Side-chain choices in a minibinder for a nucleotidyl transferase domain

The starting design is a 74-residue minibinder that rests its second and third helices against a nucleotidyl transferase domain-containing protein from Euteleosteomorpha. All structures and binding effects here are computed, not measured.

Target: MKAVILAAGYGTRLQRDVSSDRSGRFAHLVGVPKPLLPVGRSPLISRWVRALTRSGAVDGIYVVTNALHQAAFAVWAAEFPEVQILSDETRSNEERLGAVACLQLAVKHFGIQDGVIVIGGDTLFREDFSLGRVAQKVSELQARSADSCLLLCYRCRDEETQKYGILEVDDDLRVLRMKEKPRPSETESRRACPCFYVFSKESLPLLDAFLQEKKDAPIEERDAPGNFVSWLIPRKPVFTQEISGRFDVGNLPSYLECDVYFSQKLQDDKTFMV

Starting design: VRPYTDERLQRGARYVRRRAGDEAMDAFMAVFTALYGPDAFDGFDPDDEDDYDDEELEIFERILQALLAAMAAQ

Predicted starting complex, target first:
């Protein structure tokens, strides 16, 4: 498989929180792209690259960034010769292509003709997460149907359903639908879907079909990967696997929680935690 | 690729200073403080002497070239 890390976002909410903080404690975070934020004294994205490399599950690692952040990612990537970077050529949030369009850009530019692991550049998981278990599950699913895709899920609280895509599944953990940010009353499911997806090789051509169908839609309907996933579910076999939870760095409180967690786990060998 | 440690970051900063002077070292330290946190260079001595292995030389030279390119674009 290949891995694509989506890192073209501008992180406007986190930067607002950092800029509004008057203590000066977080001045070092000003202008830092979310994937490059220090989490347990290691850049968030470095944790994914090390975990992906160690797992043996992928033979290519691609990072999609924007033109505003490209220089910072180029300096970071000098440590990781296995990583290839692609700029989406945007310089502002208003110019953003959307995450699905960035994925398609990477698939076309790098000539990806393999299954792909897509990872959000602002997401980390709890220490029990294993890329080896994910790769094993994908292999099992694809032995039954080669075009099978895999999502992750974790249990969220009632008040959190409006933050995430919520998966409704059958008894075999086949995904029946994804509801985007539903009110708690709109579904009994509490299976929140993080920004980690495994798309089959056979699903990759459907990126172009989705973007063509949505070409005249507002950016919000074709930006987040959950929009493509929701559209894909009736078209391909999509399954889910449970994980224990996730962290994101979308705002200052969430970042600090994540950093504390990974700081408590610091040992040299634990830099592979994601 | 081996993960960076505080010792490796400090050796990298001294490498950049030796190769490209104090301005380049300051830029290296600013970038890697943002990447690794505010404590990344605690106890840093710019005048310590280092002996580099081939892997370190390759990585630090790639970092230096990327850093110089970023500085030139300002």
């Amino acid at each position: 498989m290949k891995a694509v890390i989506l890192a073209a976002g501008y992180g406007t909410r986190l930067q607002r929180d950092v800029s509004s903080d008057r203590s000066g404690r977080f001045a070092h975070l000003v202008g830092v792209p979310k994937p490059l934020l220090p989490v347990g004294r290691s850049p968030l994205i470095s944790r994914w690259v090390r975990a992906l490399t160690r797992s043996g599950a992928v033979d290519g690692i691609y990072v999609v960034t924007n033109a505003l952040h490209q220089a910072a990612f180029a300096v970071w990537a000098a440590e990781f010769p296995e990583v290839q970077i692609l700029s989406d050529e945007t310089r502002s949030n208003e110019e953003r292509l959307g995450a699905v369009a960035c994925l398609q850009l990477a698939v076309k530019h790098f000539g990806i003709q393999d299954g792909v692991i897509v990872i959000g550049g602002d997401t980390l998981f709890r220490e029990d997460f294993s890329l080896g278990r994910v790769a094993q599950k994908v292999s099992e699913l694809q032995a039954r149907s080669a075009d099978s895709c895999l999502l992750l899920c974790y249990r969220c609280r009632d008040e959190e359903t409006q933050k995430y895509g919520i998966l409704e599944v059958d008894d075999d953990l086949r995904v029946l639908r994804m509801k985007e940010k539903p009110r708690p009353s709109e579904t009994e499911s509490r299976r929140a879907c993080p920004c980690f997806y495994v798309f089959s090789k056979e699903s990759l051509p459907l990126l172009d079909a989705f973007l063509q169908e949505k070409k005249d839609a507002p950016i919000e309907e074709r930006d987040a990967p959950g929009n493509f996933v929701s559209w894909l579910i009736p078209r391909k076999p999509v399954f889910t696997q449970e994980i224990s939870g996730r962290f994101d760095v979308g705002n200052l409180p969430s970042y600090l929680e994540c950093d504390v967690y990974f700081s408590q786990k610091l040992q040299d060998d634990k830099t592979f935690m994601v | 690729v081996r993960p960076y440690t505080d010792e490796r970051l400090q050796r990298g900063a001294r490498y950049v200073r030796r190769r490209a002077g104090d301005e380049a070292m300051d830029a290296f330290m600013a970038v890697f403080t943002a990447l690794y946190g505010p404590d990344a260079f605690d106890g840093f001595d710019p005048d310590d002497e280092d002996d580099y292995d081939d892997e370190e030389l390759e990585i630090f030279e790639r970092i230096l070239q990327a850093l110089l390119a970023a500085m030139a674009a300002q």

On binder helix 2, Val31 and Phe32 meet target Val75, Leu35 lies against target Leu36, Pro43 and Trp76, and Tyr36 hydrogen-bonds to target Glu79. Helix 3 covers target Val75, Ala78 and Pro81, while Asp6 on helix 1 forms a salt bridge with target Arg41. Each mutant is made from the best binder so far, called the incumbent, and compared with it.

Problem: Does Ala70Gly strengthen or weaken the predicted complex?

Solution: It weakens it greatly. Ala70, on binder helix 3, only grazes target Ala71, yet the mutant cannot be placed reliably on the target. Glycine's flexibility may destabilize the helix, which could matter more than so slight a contact.

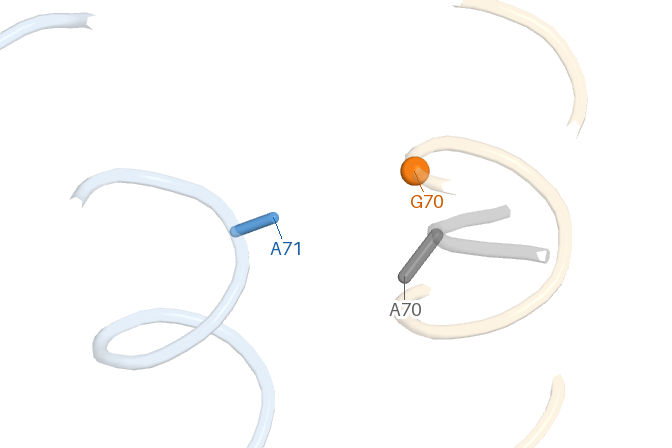
Ala70Gly beside target Ala71, with the old side chain in gray, the new in orange and target residues in blue. The close-ups each come from a single predicted structure, whose polar contacts are dashed; the description keeps to bonds found in a majority of the models.

Problem: Would Tyr4Met tighten or loosen the grip on the target?

Solution: It is predicted to tighten it greatly, and this mutant becomes the incumbent. Both side chains reach from the binder's opening loop to target Glu79, where flexible methionine may fit more easily than a ring. Elsewhere, binder Asp39 gains a salt bridge with target Arg41, and binder Val1 leaves Glu79.

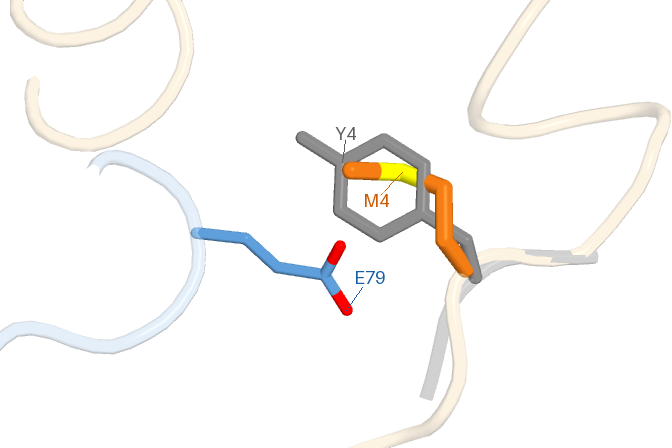
Tyr4Met beside target Glu79.

Problem: Hypothetically, would Val1Gln make this binder worse or better at binding?

Solution: Neither, by prediction, so the incumbent stays. At the binder's tip, valine rests on target Phe80, whereas glutamine hydrogen-bonds to target Glu82. The two contacts may be of similar worth, or a chain end may contribute little.

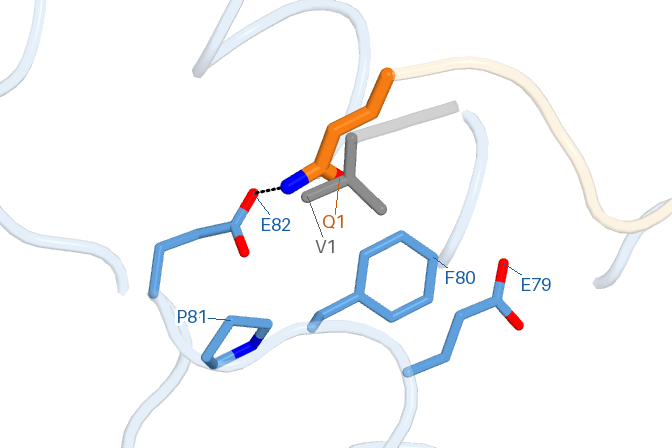
Val1Gln with target Glu79, Phe80, Pro81 and Glu82.

Problem: Compare the Met4Phe mutant with the incumbent: which is expected to bind more tightly?

Solution: The incumbent is. Phenylalanine keeps the loop's contact with target Glu79, and binder Pro3 gains one with target Arg50, so the contacts do not explain the loss. Since tyrosine also trails methionine, an aromatic ring may suit this spot poorly.

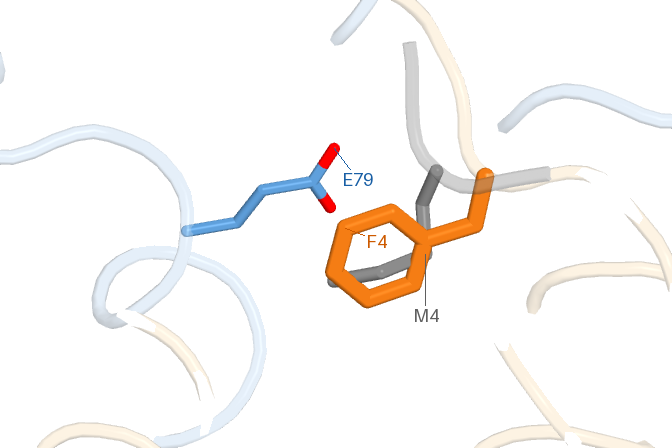
Met4Phe beside target Glu79.

Problem: A colleague thinks the Leu67Tyr mutant binds more poorly than the incumbent. Does the prediction agree?

Solution: Yes, and by a wide margin. Either residue on binder helix 3 only brushes target Val75, so the contacts offer no explanation. Perhaps the larger, more polar tyrosine disturbs the way the binder's own helices fit together.

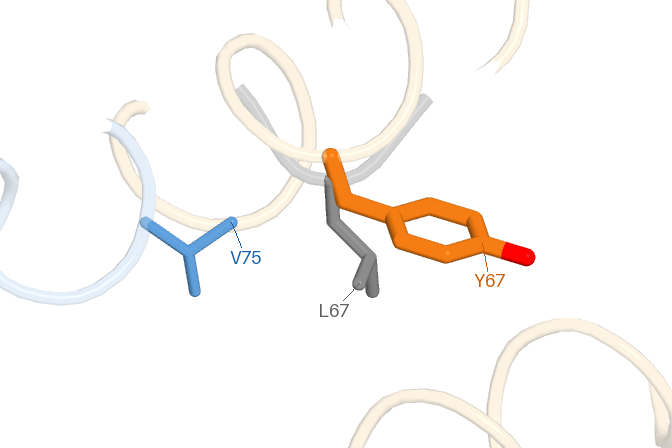
Leu67Tyr beside target Val75.

Problem: Does the Pro38Ser + Arg62Met mutant lose affinity for the target?

Solution: Yes, predicted affinity falls sharply. In the incumbent, loop residue Pro38 leans on target His28, while Arg62 on helix 3 hydrogen-bonds to the backbone of target Ala77 and Ala78 and lies against Ala78 and Pro81. The mutant finds no dependable binding position. Methionine's side chain cannot donate those bonds and serine may slacken the loop, but the two effects cannot be separated.

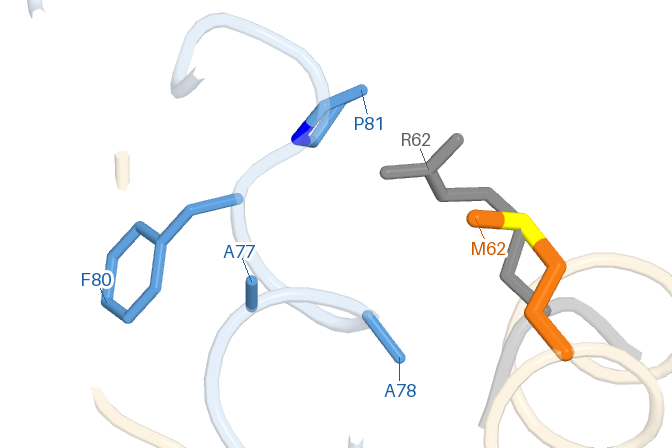
Arg62Met with target Ala77, Ala78, Phe80 and Pro81.

Problem: Does Asp39Pro strengthen or weaken the modelled complex?

Solution: It weakens it greatly. Proline in this binder loop gives up the salt bridge to target Arg41 and makes no lasting contact. The binder shifts: its Asp6 also loses Arg41, and its Leu35 leaves target Pro43 and Trp76. New contacts, from binder Phe28 to target Val75 and binder Val31 to target Ala71 and Ala72, apparently fail to compensate.

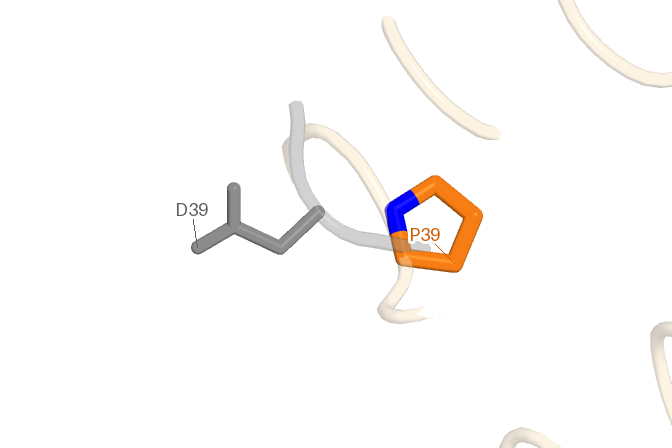
Asp39Pro, with the old binder laid onto the new pose and no target residue near enough to draw.

Problem: Would Val1Met tighten or loosen the grip on the target?

Solution: Likely neither; predicted binding is about the same, and valine stays. The binder's first residue trades target Phe80 for Thr53. Valine, glutamine and methionine fare alike with different partners, suggesting that this position carries little of the interface.

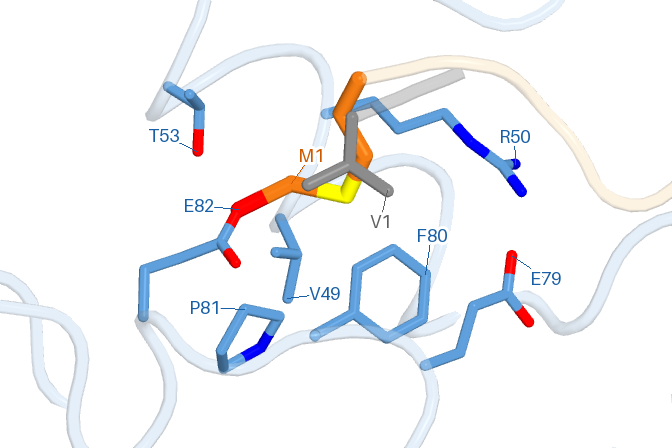
Val1Met with nearby target residues, including Arg50, Thr53 and Phe80.

Problem: Hypothetically, would Met4Lys + Arg62Phe make binding worse or better?

Solution: Far worse, by prediction, with no trustworthy bound arrangement. Lysine replaces the methionine lying against target Glu79, and phenylalanine cannot reproduce arginine's hydrogen bonds to the target backbone. Lysine might seem a natural partner for glutamate, but it is not tested alone, so either substitution or both could be responsible.

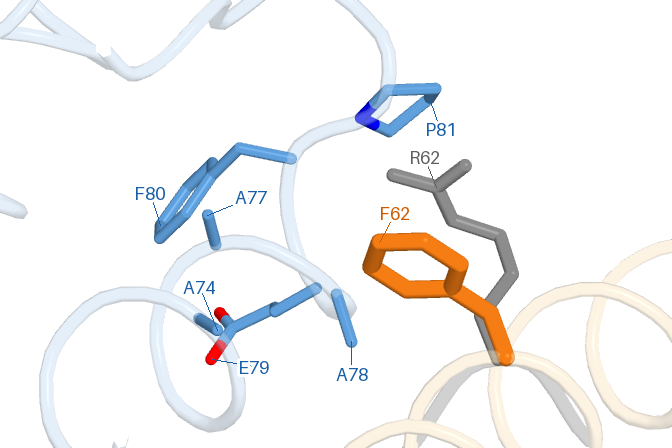
Arg62Phe, with the mutant laid onto the earlier design's pose, near target Ala74, Ala77, Ala78 and Pro81.

Problem: Compare the Tyr36Trp mutant with the incumbent: which is expected to bind more tightly?

Solution: The incumbent, by far. Tyr36 on binder helix 2 sits against target Ser42 and Pro43 and hydrogen-bonds to Glu79. With tryptophan, the binder's placement becomes uncertain. The bulkier ring lacks the hydroxyl and probably cannot satisfy the same packing and bonding geometry.

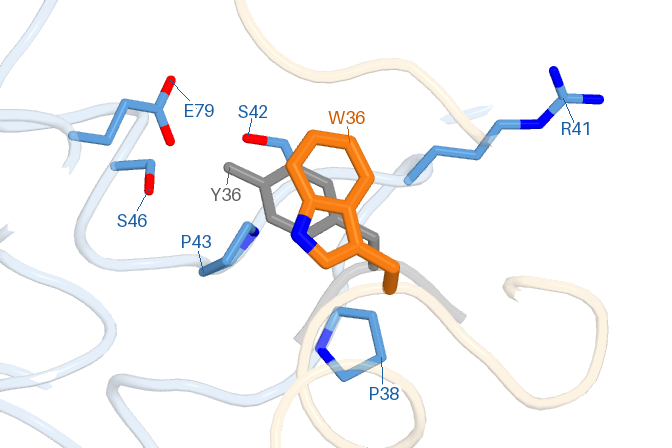
Tyr36Trp with target residues including Arg41, Ser42, Pro43 and Glu79.

Problem: A colleague expects the Arg62His mutant to bind more poorly than the incumbent. Is that so?

Solution: Yes, computed binding is weaker. Histidine still touches target Ala78, but loses Pro81 and the hydrogen bonds to the backbone of Ala77 and Ala78. It is probably too short to reach the carbonyl oxygens available to arginine.

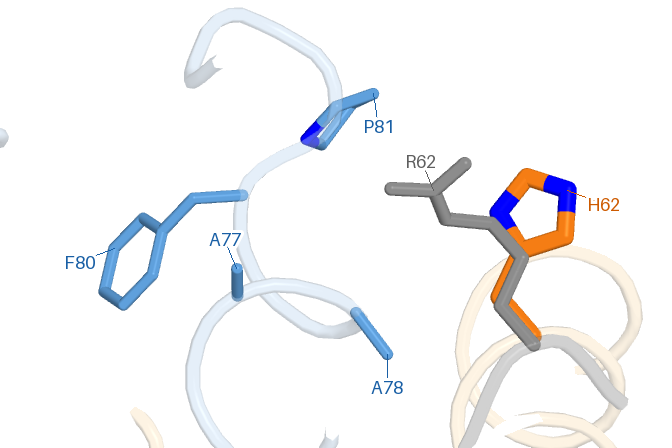
Arg62His with target Ala77, Ala78, Phe80 and Pro81.

Problem: Does the Ala34Gly + Leu35Val mutant lose affinity for the target?

Solution: Yes, the predicted loss is large, and no convincing complex emerges. On the incumbent's helix 2, Ala34 skims target His28, Val32, Leu36 and Pro38, while Leu35 nestles against target Leu36, Pro43 and Trp76. Both substitutions remove nonpolar surface and are less favorable in a helix, so either may contribute.

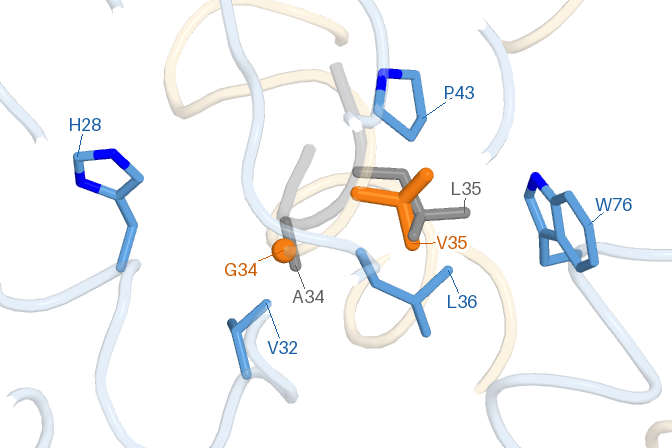
Ala34Gly + Leu35Val with target His28, Val32, Leu36, Pro43 and Trp76.

Problem: Does Ile59Leu strengthen or weaken the predicted complex?

Solution: It strengthens it greatly, and Leu59 joins Met4 in the incumbent. Isoleucine on binder helix 3 hardly reaches target Ala78 and Glu79, whereas leucine settles against Glu79. Moving the branch farther from the backbone may improve the fit to glutamate's nonpolar stem, and leucine also tends to favor helices.

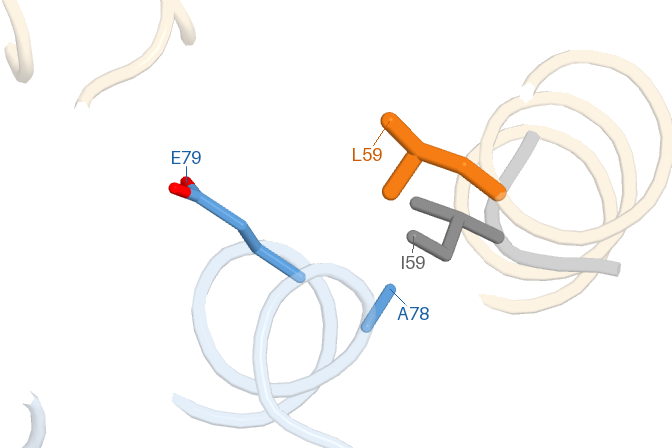
Ile59Leu with target Ala78 and Glu79.

Problem: Would Val31Leu + Leu35Phe tighten or loosen the grip on the target?

Solution: It tightens the modelled grip, and both substitutions are carried forward. On binder helix 2, Leu31 keeps valine's contact with target Val75, while Phe35 retains target Leu36 and Trp76 but not Pro43. Larger nonpolar side chains may cover this hydrophobic patch more fully, though neither can be credited alone.

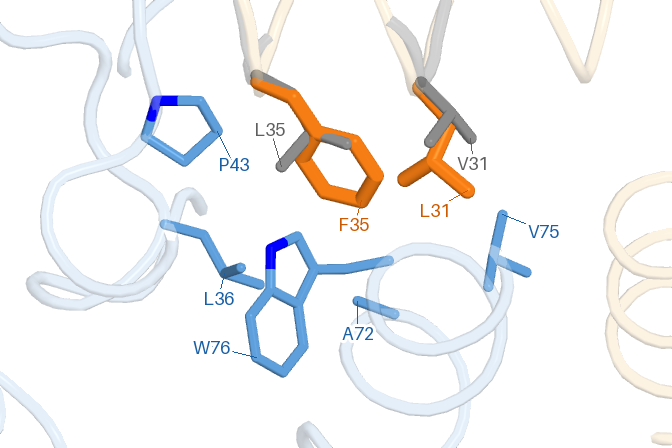
Val31Leu + Leu35Phe with target Leu36, Pro43, Ala72, Val75 and Trp76.

Problem: Hypothetically, would Leu59Met make binding worse or better?

Solution: Neither, by prediction, so leucine stays. Methionine lies against target Glu79 as leucine does, and binder Arg62 picks up a contact with target Ala78 without evident benefit. Unlike isoleucine, neither leucine nor methionine branches next to the backbone, which may be why both fit.

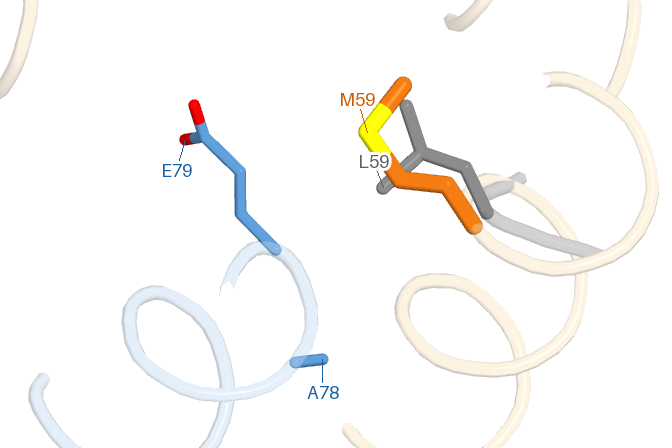
Leu59Met with target Ala78 and Glu79.

The best design overall carries Tyr4Met + Val31Leu + Leu35Phe + Ile59Leu. Its interface is modelled with confidence, and it is predicted to bind far better than the starting design.

Final design: VRPMTDERLQRGARYVRRRAGDEAMDAFMALFTAFYGPDAFDGFDPDDEDDYDDEELELFERILQALLAAMAAQ

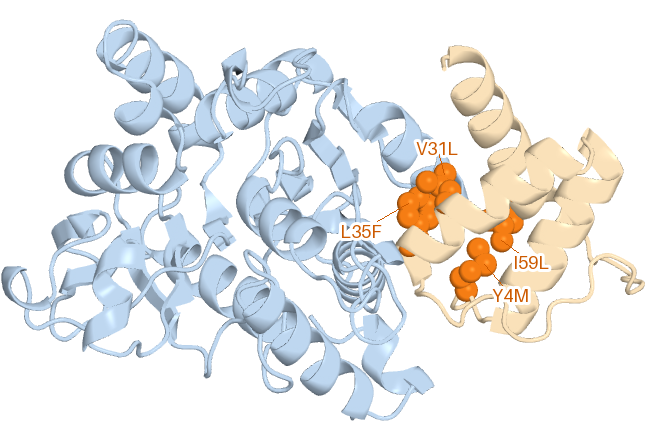
The whole final complex, with the target in pale blue, the binder in pale orange and side chains that differ from the start as orange spheres.

Against this target, the predictions favor surrounding target Glu79 with methionine at binder position 4, leucine or methionine at 59, and a hydrogen-bonding tyrosine at 36. They favor nonpolar cover for target Leu36, Val75 and Trp76, best supplied here by binder Leu31 and Phe35 together, alongside Phe32 and Ala66. They also favor keeping the polar anchors: binder Asp6 and Asp39 facing target Arg41, and binder Arg62 reaching the backbone of target Ala78.

Binder position 1 appears tolerant. The predictions argue against aromatic rings at 4, tryptophan at 36, proline at 39, isoleucine at 59, histidine at 62, tyrosine at 67 and glycine at 70. They also disfavor shrinking 34 and 35 together, and both paired substitutions that remove Arg62.